The target is the Holliday junction resolvase RecU from Enterococcus.

Target sequence: MNQFYRAKGFGVVEKIPNGTKTIRQGGRQIIVRDSKTGCDFIGHLDGKPIAFDCKLTANKTNFPFGSGKVVTVKPHQKEFLKAFKETGGQSFLLIALENGRRSFLVDIDEYLISEKQLLADGRKSFPLVWLEAFEVDQVNGIVDYRKNIIEYMN

Starting minibinder sequence: MSEEKEKEFEELKKKTKKKIRKFLKIGYFIPAESAAKRLLRRFKVANASKEDFEKTYKELKKELEELLEEGKKEYEERKKKKKQ

In silico complex, binder last:
């Protein structure tokens, strides 16, 4: 099912739909993801192309990197967001802690550099104190990521 | 009204510089830089139409760049001592 969202004001953002298919495993039907997408949302804001991927966790104090097959930000997502930015866009991760009660907008390059540095320091996650520099304001429970994206355009 | 806004910004600046020093002390350079950029953006939004904007913006930018450079240098020196 396709879904899209419109940002009010000077831009539009649309959710990229996920593909699915049904397979049989162990004598039952299960639904699995049929295709890979590079990001969750694509559009423009103030005339600048933007793309971002949303990552949600119930965790209160950290955003885990994951490892192996359960890495939180997949290689194809990193690759797409990097390429989108390198070709003139702006690319982000929108990280949500506490099931969306707090949200953080991080540029793809800042994410990748910092993931590498934190891993080298022996960490398995972005701690909340690190993420707090990137926190997105909420207005009446609505995440106002526009302000943070505009800050990156300068 | 302008005087009250200047006092609010100076409080924000002081608070932000304290956060920047905290980030730099623990080696979180990217969050420190992000905090500085956000402060500069807020200064620009509030002051871009003022006659002395270019001068005062450049002064604030230089102040924050020096704070970042000094803190990074101190962190790297402490890191070298720990390796001994």
């Amino acid at each position: 099912m396709n879904q899209f969202y419109r940002a009010k004001g000077f831009g539009v953002v649309e959710k990229i739909p996920n593909g699915t298919k049904t397979i049989r495993q162990g004598g039952r039907q299960i639904i699995v993801r049929d295709s890979k997408t590079g990001c969750d949302f694509i559009g423009h804001l103030d005339g600048k192309p933007i793309a971002f991927d949303c990552k949600l966790t119930a965790n209160k104090t950290n955003f885990p990197f994951g490892s192996g097959k359960v890495v939180t930000v997949k290689p194809h997502q990193k690759e797409f967001l990097k390429a989108f930015k390198e070709t003139g866009g702006q690319s982000f991760l929108l990280i949500a802690l506490e099931n969306g009660r707090r949200s953080f907008l991080v540029d793809i390059d800042e994410y990748l550099i910092s993931e590498k540095q934190l891993l080298a320091d022996g960490r398995k996650s972005f701690p909340l104190v690190w993420l707090e520099a990137f926190e997105v304001d909420q207005v009446n429970g609505i995440v106002d990521y526009r302000k943070n994206i505009i800050e990156y355009m300068n | 009204m302008s005087e009250e806004k200047e006092k609010e910004f100076e409080e924000l600046k002081k608070k932000t510089k304290k956060k920047i020093r905290k980030f730099l002390k623990i080696g979180y350079f990217i969050p420190a830089e992000s905090a500085a950029k956000r402060l500069l953006r807020r200064f620009k939004v509030a002051n871009a139409s003022k006659e002395d904007f270019e001068k005062t913006y450049k002064e604030l930018k230089k102040e924050l760049e020096e704070l970042l450079e000094e803190g990074k240098k101190e962190y790297e020196e402490r890191k070298k001592k720990k390796k001994q």

All structures and binding effects here are computed rather than measured, and they may be mistaken.

## Mutant 1

Tyr28 to Glu with Arg42 to Asp: a far worse predicted binder than the starting design. In the binder's loop, Tyr28 lies against target Leu118, Pro127 and Trp130 and hydrogen bonds to target Arg123. Arg42, in binder helix 2, sits near the like-charged target Lys147. The mutant has no reliable modelled placement. Putting a carboxylate on a largely nonpolar patch is a plausible cause, though the two mutations are not separated.

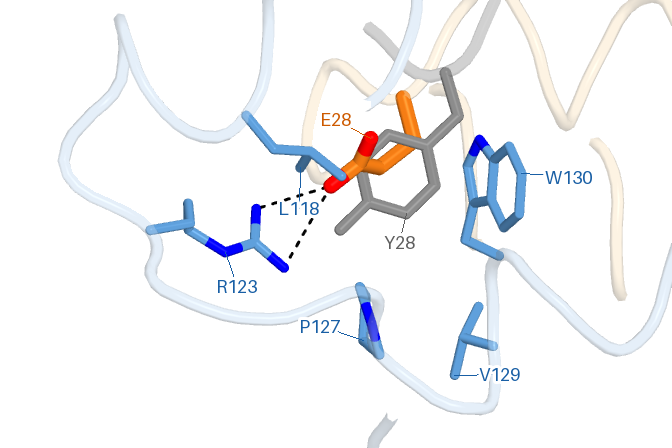
Binder Tyr28 to Glu beside target Leu118, Arg123, Pro127 and Trp130, with the old side chain gray, the new one orange and target residues blue. These views use one predicted model apiece and draw its polar contacts as dashes; the text goes by what most predictions agree on, which may be fewer bonds.

## Mutant 2

Against the starting design, the Ile30 to Phe mutant has superior predicted binding. Ile30, in helix 2, rests on target Glu110 and Ile113. The larger ring keeps both and reaches target Trp130, probably burying more nonpolar surface. Other contacts rearrange, and binder Lys22 gains a salt bridge to target Glu132. This becomes the best design so far.

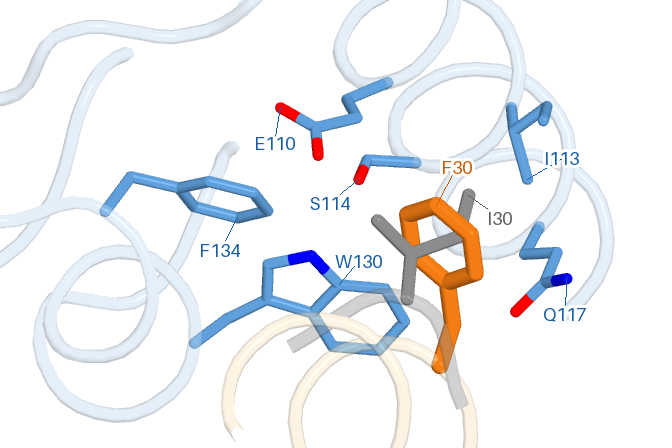
Binder Ile30 to Phe near target Glu110, Ile113 and Trp130.

## Mutant 3

Pro31 to Ala with Arg38 to Gln is predicted to bring a large loss of affinity. Both sit in helix 2, where Pro31 meets the ring of target Trp130 and Arg38 hydrogen bonds to the backbone of target Glu135. The mutant cannot be placed with confidence. Alanine offers less surface and glutamine less reach, so either could be responsible. Both are discarded.

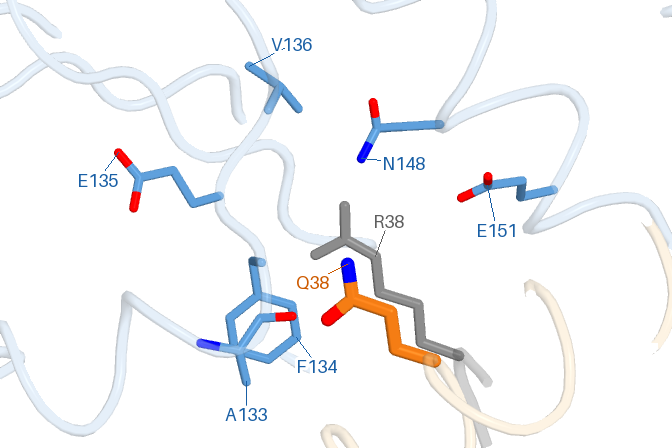
Binder Arg38 to Gln near target Ala133, Phe134 and Glu135.

## Mutant 4

For Tyr28 to Phe with Lys44 to Gln, predicted binding is much lower. Phe28 keeps the tyrosine's contacts with target Val129 and Trp130 and adds target Arg123 and Pro127. In helix 2, Gln44 loses the lysine's contact with target Asn154. Binder Arg38 trades its backbone hydrogen bond at target Glu135 for a salt bridge to target Glu110. These mixed changes do not clearly explain so large a drop, and neither mutation is kept.

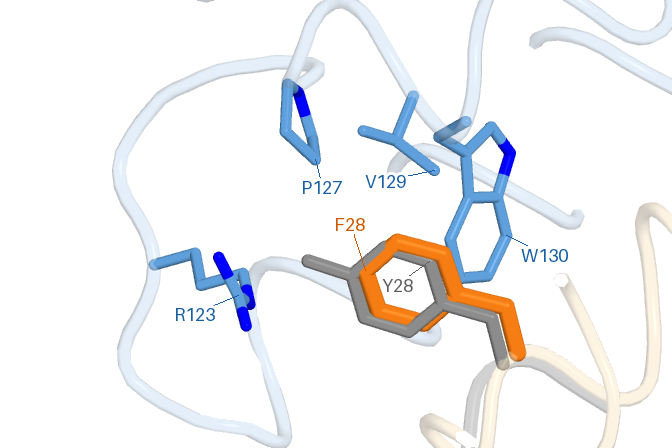
Binder Tyr28 to Phe near target Arg123, Pro127, Val129 and Trp130.

## Mutant 5

Ala35 to Trp: a much worse binder in the prediction. Ala35, in helix 2, has no lasting contact with the target. The indole reaches target Glu132 and Ala133, but the binder shifts. Its Phe23 loses those same residues, and its Lys22 loses the salt bridge to target Glu132. The new contact seems to cost more than it brings, and the mutant is set aside.

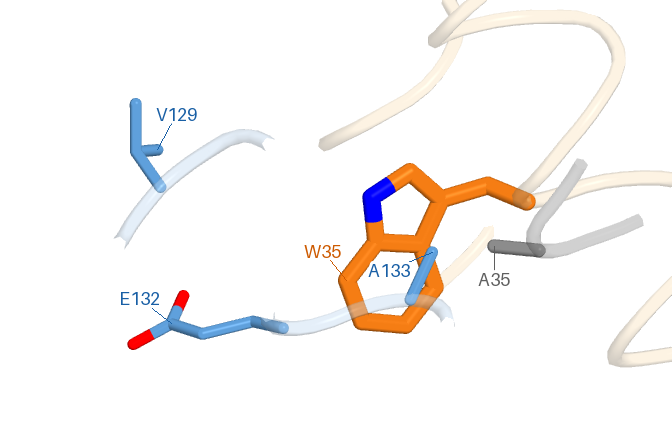
Binder Ala35 to Trp near target Val129, Glu132 and Ala133.

## Mutant 6

Compared with the best design so far, the mutant carrying Lys22 to Leu and Arg42 to Ser has far inferior predicted binding. Lys22, in helix 1, pairs with target Glu132, while Arg42 in this design pairs with target Asp137 and Glu151. Neither replacement can form a salt bridge, which may be why no dependable complex emerges. Both original residues stay.

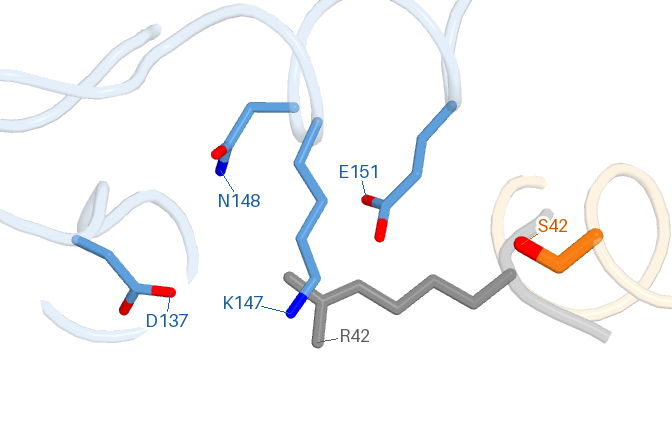
Binder Arg42 to Ser near target Asp137, Lys147 and Glu151.

## Mutant 7

For Ser34 to Arg with Ala35 to Trp, the predicted outcome is a gain of affinity. Ser34, in helix 2, touches only target Phe134. Arg34 stretches along target Ala133, Phe134 and Tyr152, hydrogen bonds to that tyrosine and forms a salt bridge with target Glu151. Trp35 again covers target Glu132 and Ala133, and the binder again shifts.

Since Trp35 alone fares badly, Arg34 makes the difference in this pairing, perhaps by anchoring the shifted binder. Arg34 is not tested without Trp35. Both join Phe30 in the best design so far.

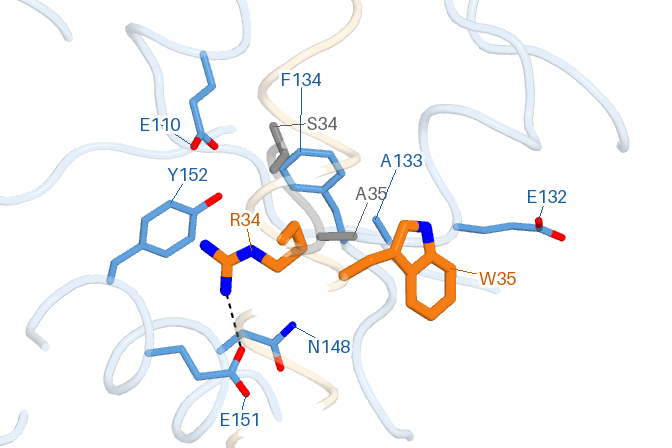
Binder Ser34 to Arg and Ala35 to Trp near target Glu132, Ala133, Phe134, Glu151 and Tyr152.

## Mutant 8

With Phe23 to Trp, Phe30 to Leu and Pro31 to Ala, predicted binding is far lower. Phe23, in helix 1, touches target Val129 and Trp130. Phe30 rests on target Glu110 and Ile113, and Pro31 on target Trp130 and Phe134. The mutant's position on the target is uncertain, and it is dropped. This is another loss involving Ala31, although the other mutations could also disturb the nonpolar fit.

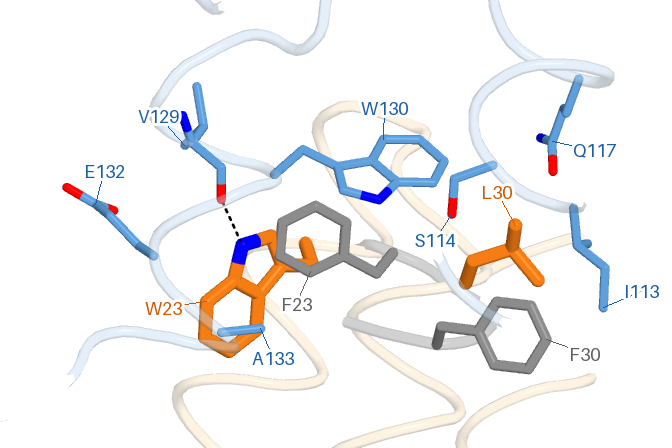
Binder Phe30 to Leu and Phe23 to Trp near target Ile113, Val129 and Trp130.

## Mutant 9

Gly27 to Ala, Phe30 to Ile and Trp35 to Ser: a far worse predicted binder. The backbone of Gly27, in the loop, hydrogen bonds to target Gln117, and a methyl group might restrict that geometry. Ile30 is smaller than the ring it replaces, and Ser35 could hardly cover target Glu132 and Ala133. Without a trustworthy modelled complex, the cause stays open. None is kept.

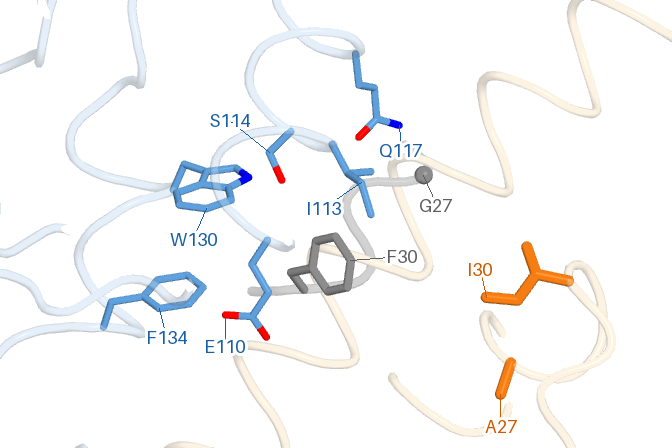
Binder Phe30 to Ile and Gly27 to Ala, laid onto the earlier design's pose, near target Glu110, Ile113 and Gln117.

## Mutant 10

When Phe23 to Asp, Phe30 to Met and Arg41 to Gln are set against the best design so far, predicted binding is about the same. Asp23 only grazes target Val129, while Met30 preserves the contacts with target Glu110 and Ile113. Gln41, in helix 2, still touches target Glu151 but swaps the salt bridge for a hydrogen bond to target Asn154. Neither Phe23 nor Arg41 appears essential here. The mutant is not adopted.

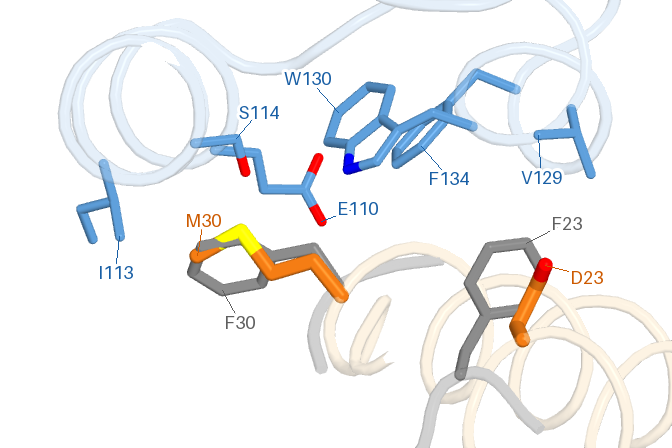
Binder Phe30 to Met and Phe23 to Asp near target Glu110, Ile113, Val129 and Trp130.

## Mutant 11

Phe30 to Thr, Trp35 to Tyr and Arg38 to Tyr together give a predicted loss of affinity. Thr30 gains target Trp130, Phe134 and a hydrogen bond to target Ser114, but leaves target Ile113. Tyr35 keeps target Ala133 and loses Glu132. Tyr38 makes no stable contact, whereas Arg38 hydrogen bonds to the target backbone at Ala133 and Glu135. The losses apparently outweigh the gains, and all three are discarded.

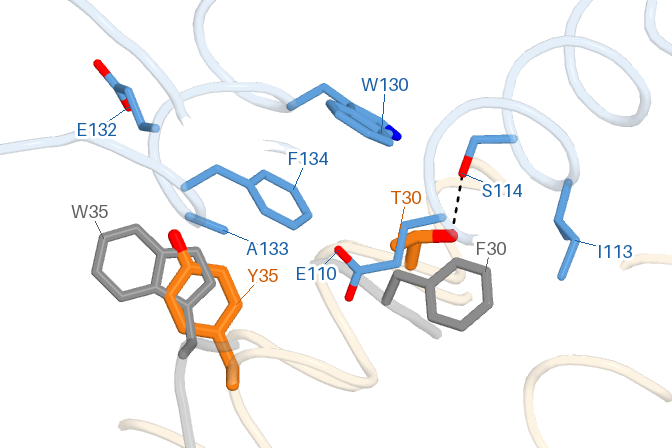
Binder Phe30 to Thr and Trp35 to Tyr near target Ile113, Ser114, Glu132 and Ala133.

## Mutant 12

For Lys5 to Glu, predicted binding holds steady. Neither side chain at this helix 1 position engages the target, which probably explains why reversing the charge matters so little. Lys5 stays.

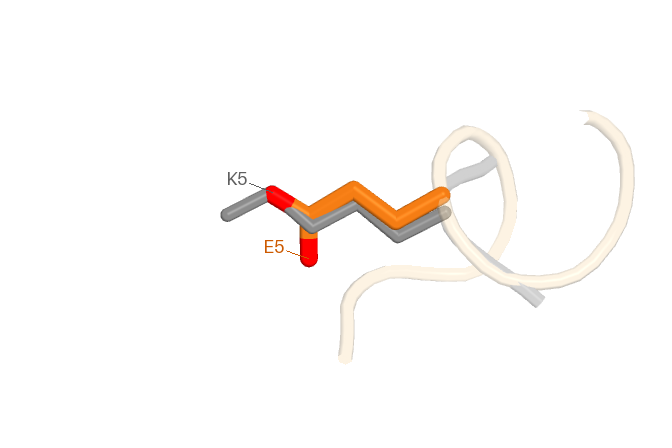
Binder Lys5 to Glu, with no target residue close enough to be drawn.

## Mutant 13

Phe30 to Tyr, Arg38 to Lys and Arg41 to Ala: essentially no change in predicted binding. Tyr30 keeps target Glu110 and Ile113. Lys38 still touches target Ala133 and hydrogen bonds to the backbone of target Glu135, so another long, positive donor seems adequate. Ala41 gives up the salt bridge and merely brushes target Glu151, again suggesting that Arg41 is dispensable. The best design so far is unchanged.

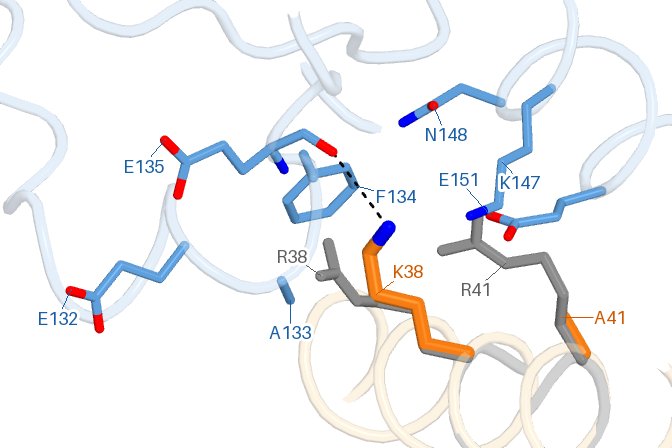
Binder Arg38 to Lys and Arg41 to Ala near target Ala133, Glu135 and Glu151.

## Mutant 14

The mutant with Phe30 to Leu and Arg38 to Met is predicted to be far inferior to the best design so far. Leu30 retains target Glu110 but loses Ile113. Met38 cannot donate the hydrogen bonds to the target backbone and scarcely reaches target Ala133. Binder Arg34 also loses its hydrogen bond to target Tyr152. As in mutant 11, the Ile113 contact and the backbone bonds vanish together, so either may matter. Neither mutation is kept.

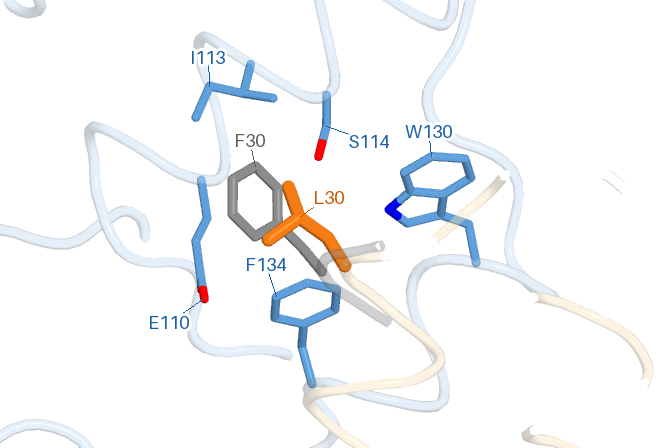
Binder Phe30 to Leu near target Glu110, Ile113 and Trp130.

## Mutant 15

For Phe23 to Asn, Ile26 to Leu and Phe30 to Ile, the prediction is a gain of affinity. Asn23 largely withdraws from target Val129 and Trp130. Leu26, in helix 1, meets target Val129, where Ile26 had no lasting contact. Ile30 holds target Glu110 and Ile113, as Phe30 did.

Binder Lys22 also reaches target Val129, and binder Lys19 pairs with target Glu132. Removing the bulky Phe23 may let helix 1 settle differently, but no single mutation can be credited. The return to Ile30 suggests that the ring's earlier advantage depends on its surroundings. All three are carried forward.

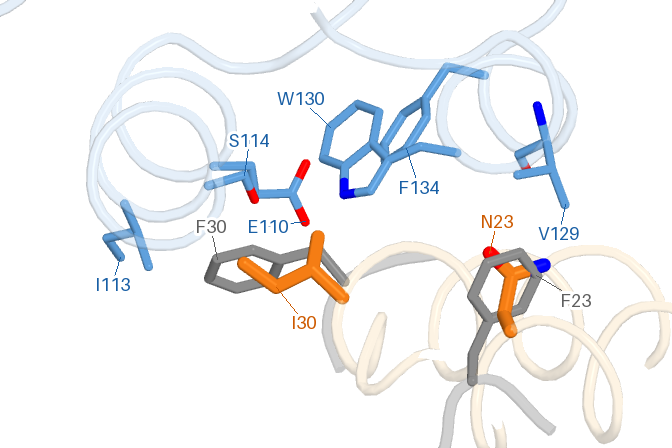
Binder Phe30 to Ile and Phe23 to Asn near target Glu110, Ile113, Val129 and Trp130.

## Mutant 16

With Leu26 to Ile, predicted binding is level. Isoleucine now contacts target Val129 just as leucine does, so the preceding gain probably does not rest on leucine itself. Leu26 stays.

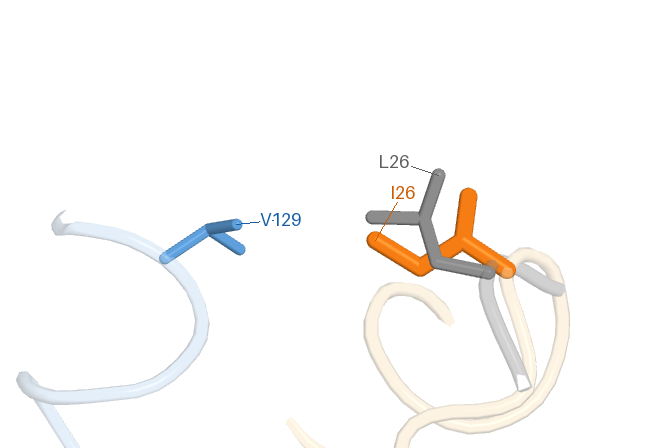
Binder Leu26 to Ile beside target Val129.

## Mutant 17

Lys19 to His: no real change in predicted binding. The salt bridge from helix 1 to target Glu132 gives way to a glancing contact. The pair seems to contribute little, as is common for salt bridges open to water. Lys19 is retained.

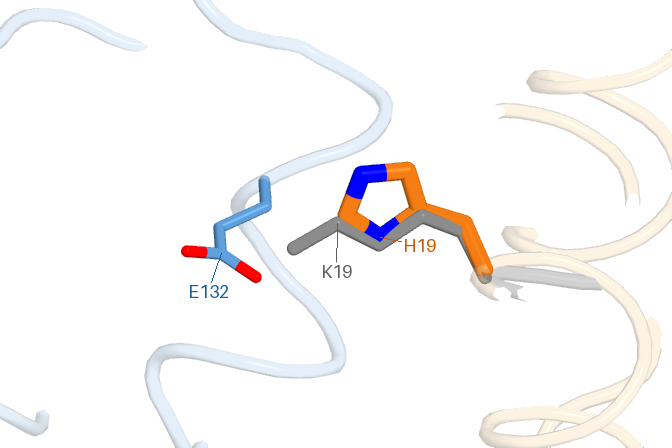
Binder Lys19 to His beside target Glu132.

## Mutant 18

Against the best design so far, the mutant with Lys19 to Leu, Trp35 to Ile and Arg78 to Lys has inferior predicted binding. Leu19 loses target Glu132, and position 78, in helix 3, stays off the interface. Ile35 touches target Ala133 but not Glu132, and binder Arg34 loses its salt bridge to target Glu151. Since mutant 17 tolerates losing the Lys19 salt bridge, the smaller residue at 35 is the likeliest cause, though it is not isolated. None is kept.

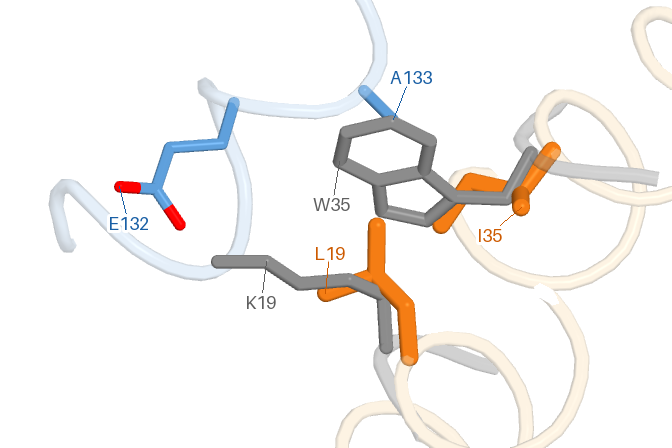
Binder Trp35 to Ile and Lys19 to Leu near target Glu132 and Ala133.

## The final design

Mutant 15 is the best design overall, with a confidently modelled interface and far better predicted binding than the start. It carries Phe23 to Asn, Ile26 to Leu, Ser34 to Arg and Ala35 to Trp, with position 30 back at Ile.

Final sequence: MSEEKEKEFEELKKKTKKKIRKNLKLGYFIPAERWAKRLLRRFKVANASKEDFEKTYKELKKELEELLEEGKKEYEERKKKKKQ

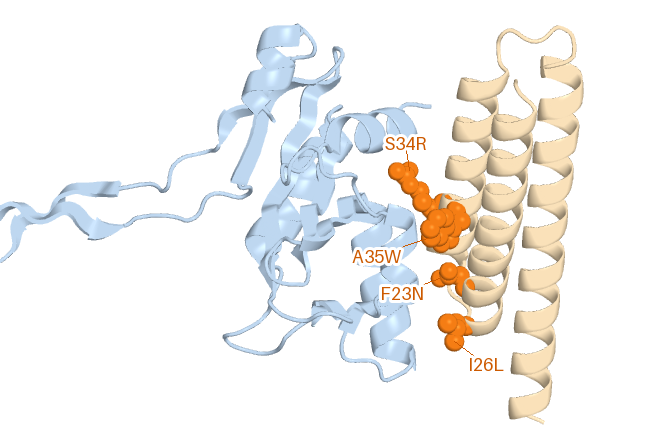
The final complex, with the target pale blue, the binder pale orange and side chains that differ from the start as orange spheres.

## What the target wants

The predictions favor a nonpolar center built from the binder's loop and helix 2. Tyr28 covers target Leu118, Pro127, Val129 and Trp130 and hydrogen bonds to target Arg123, while Pro31 rests on target Trp130. Position 30 suits a side chain that reaches target Ile113, such as Ile, Phe, Met or Tyr. In helix 1, Leu or Ile at 26 serves against target Val129, and position 23 can be small and polar.

Further along helix 2, they favor Arg34 with Trp35. The arginine spans target Phe134 and Tyr152 to pair with Glu151, and the indole covers target Glu132 and Ala133. Position 38 suits Arg or Lys, which can hydrogen bond to the target backbone around Ala133 and Glu135. Binder positions 5, 19 and 41 look more forgiving.

The clearest thing to avoid is adding Trp35 alone. The predictions also disfavor mutants that replace Tyr28 or Pro31, put Leu or Thr at 30, shrink Trp35 beside Arg34, or remove the positive charge at 38 or 42, although each of these is seen only alongside other mutations.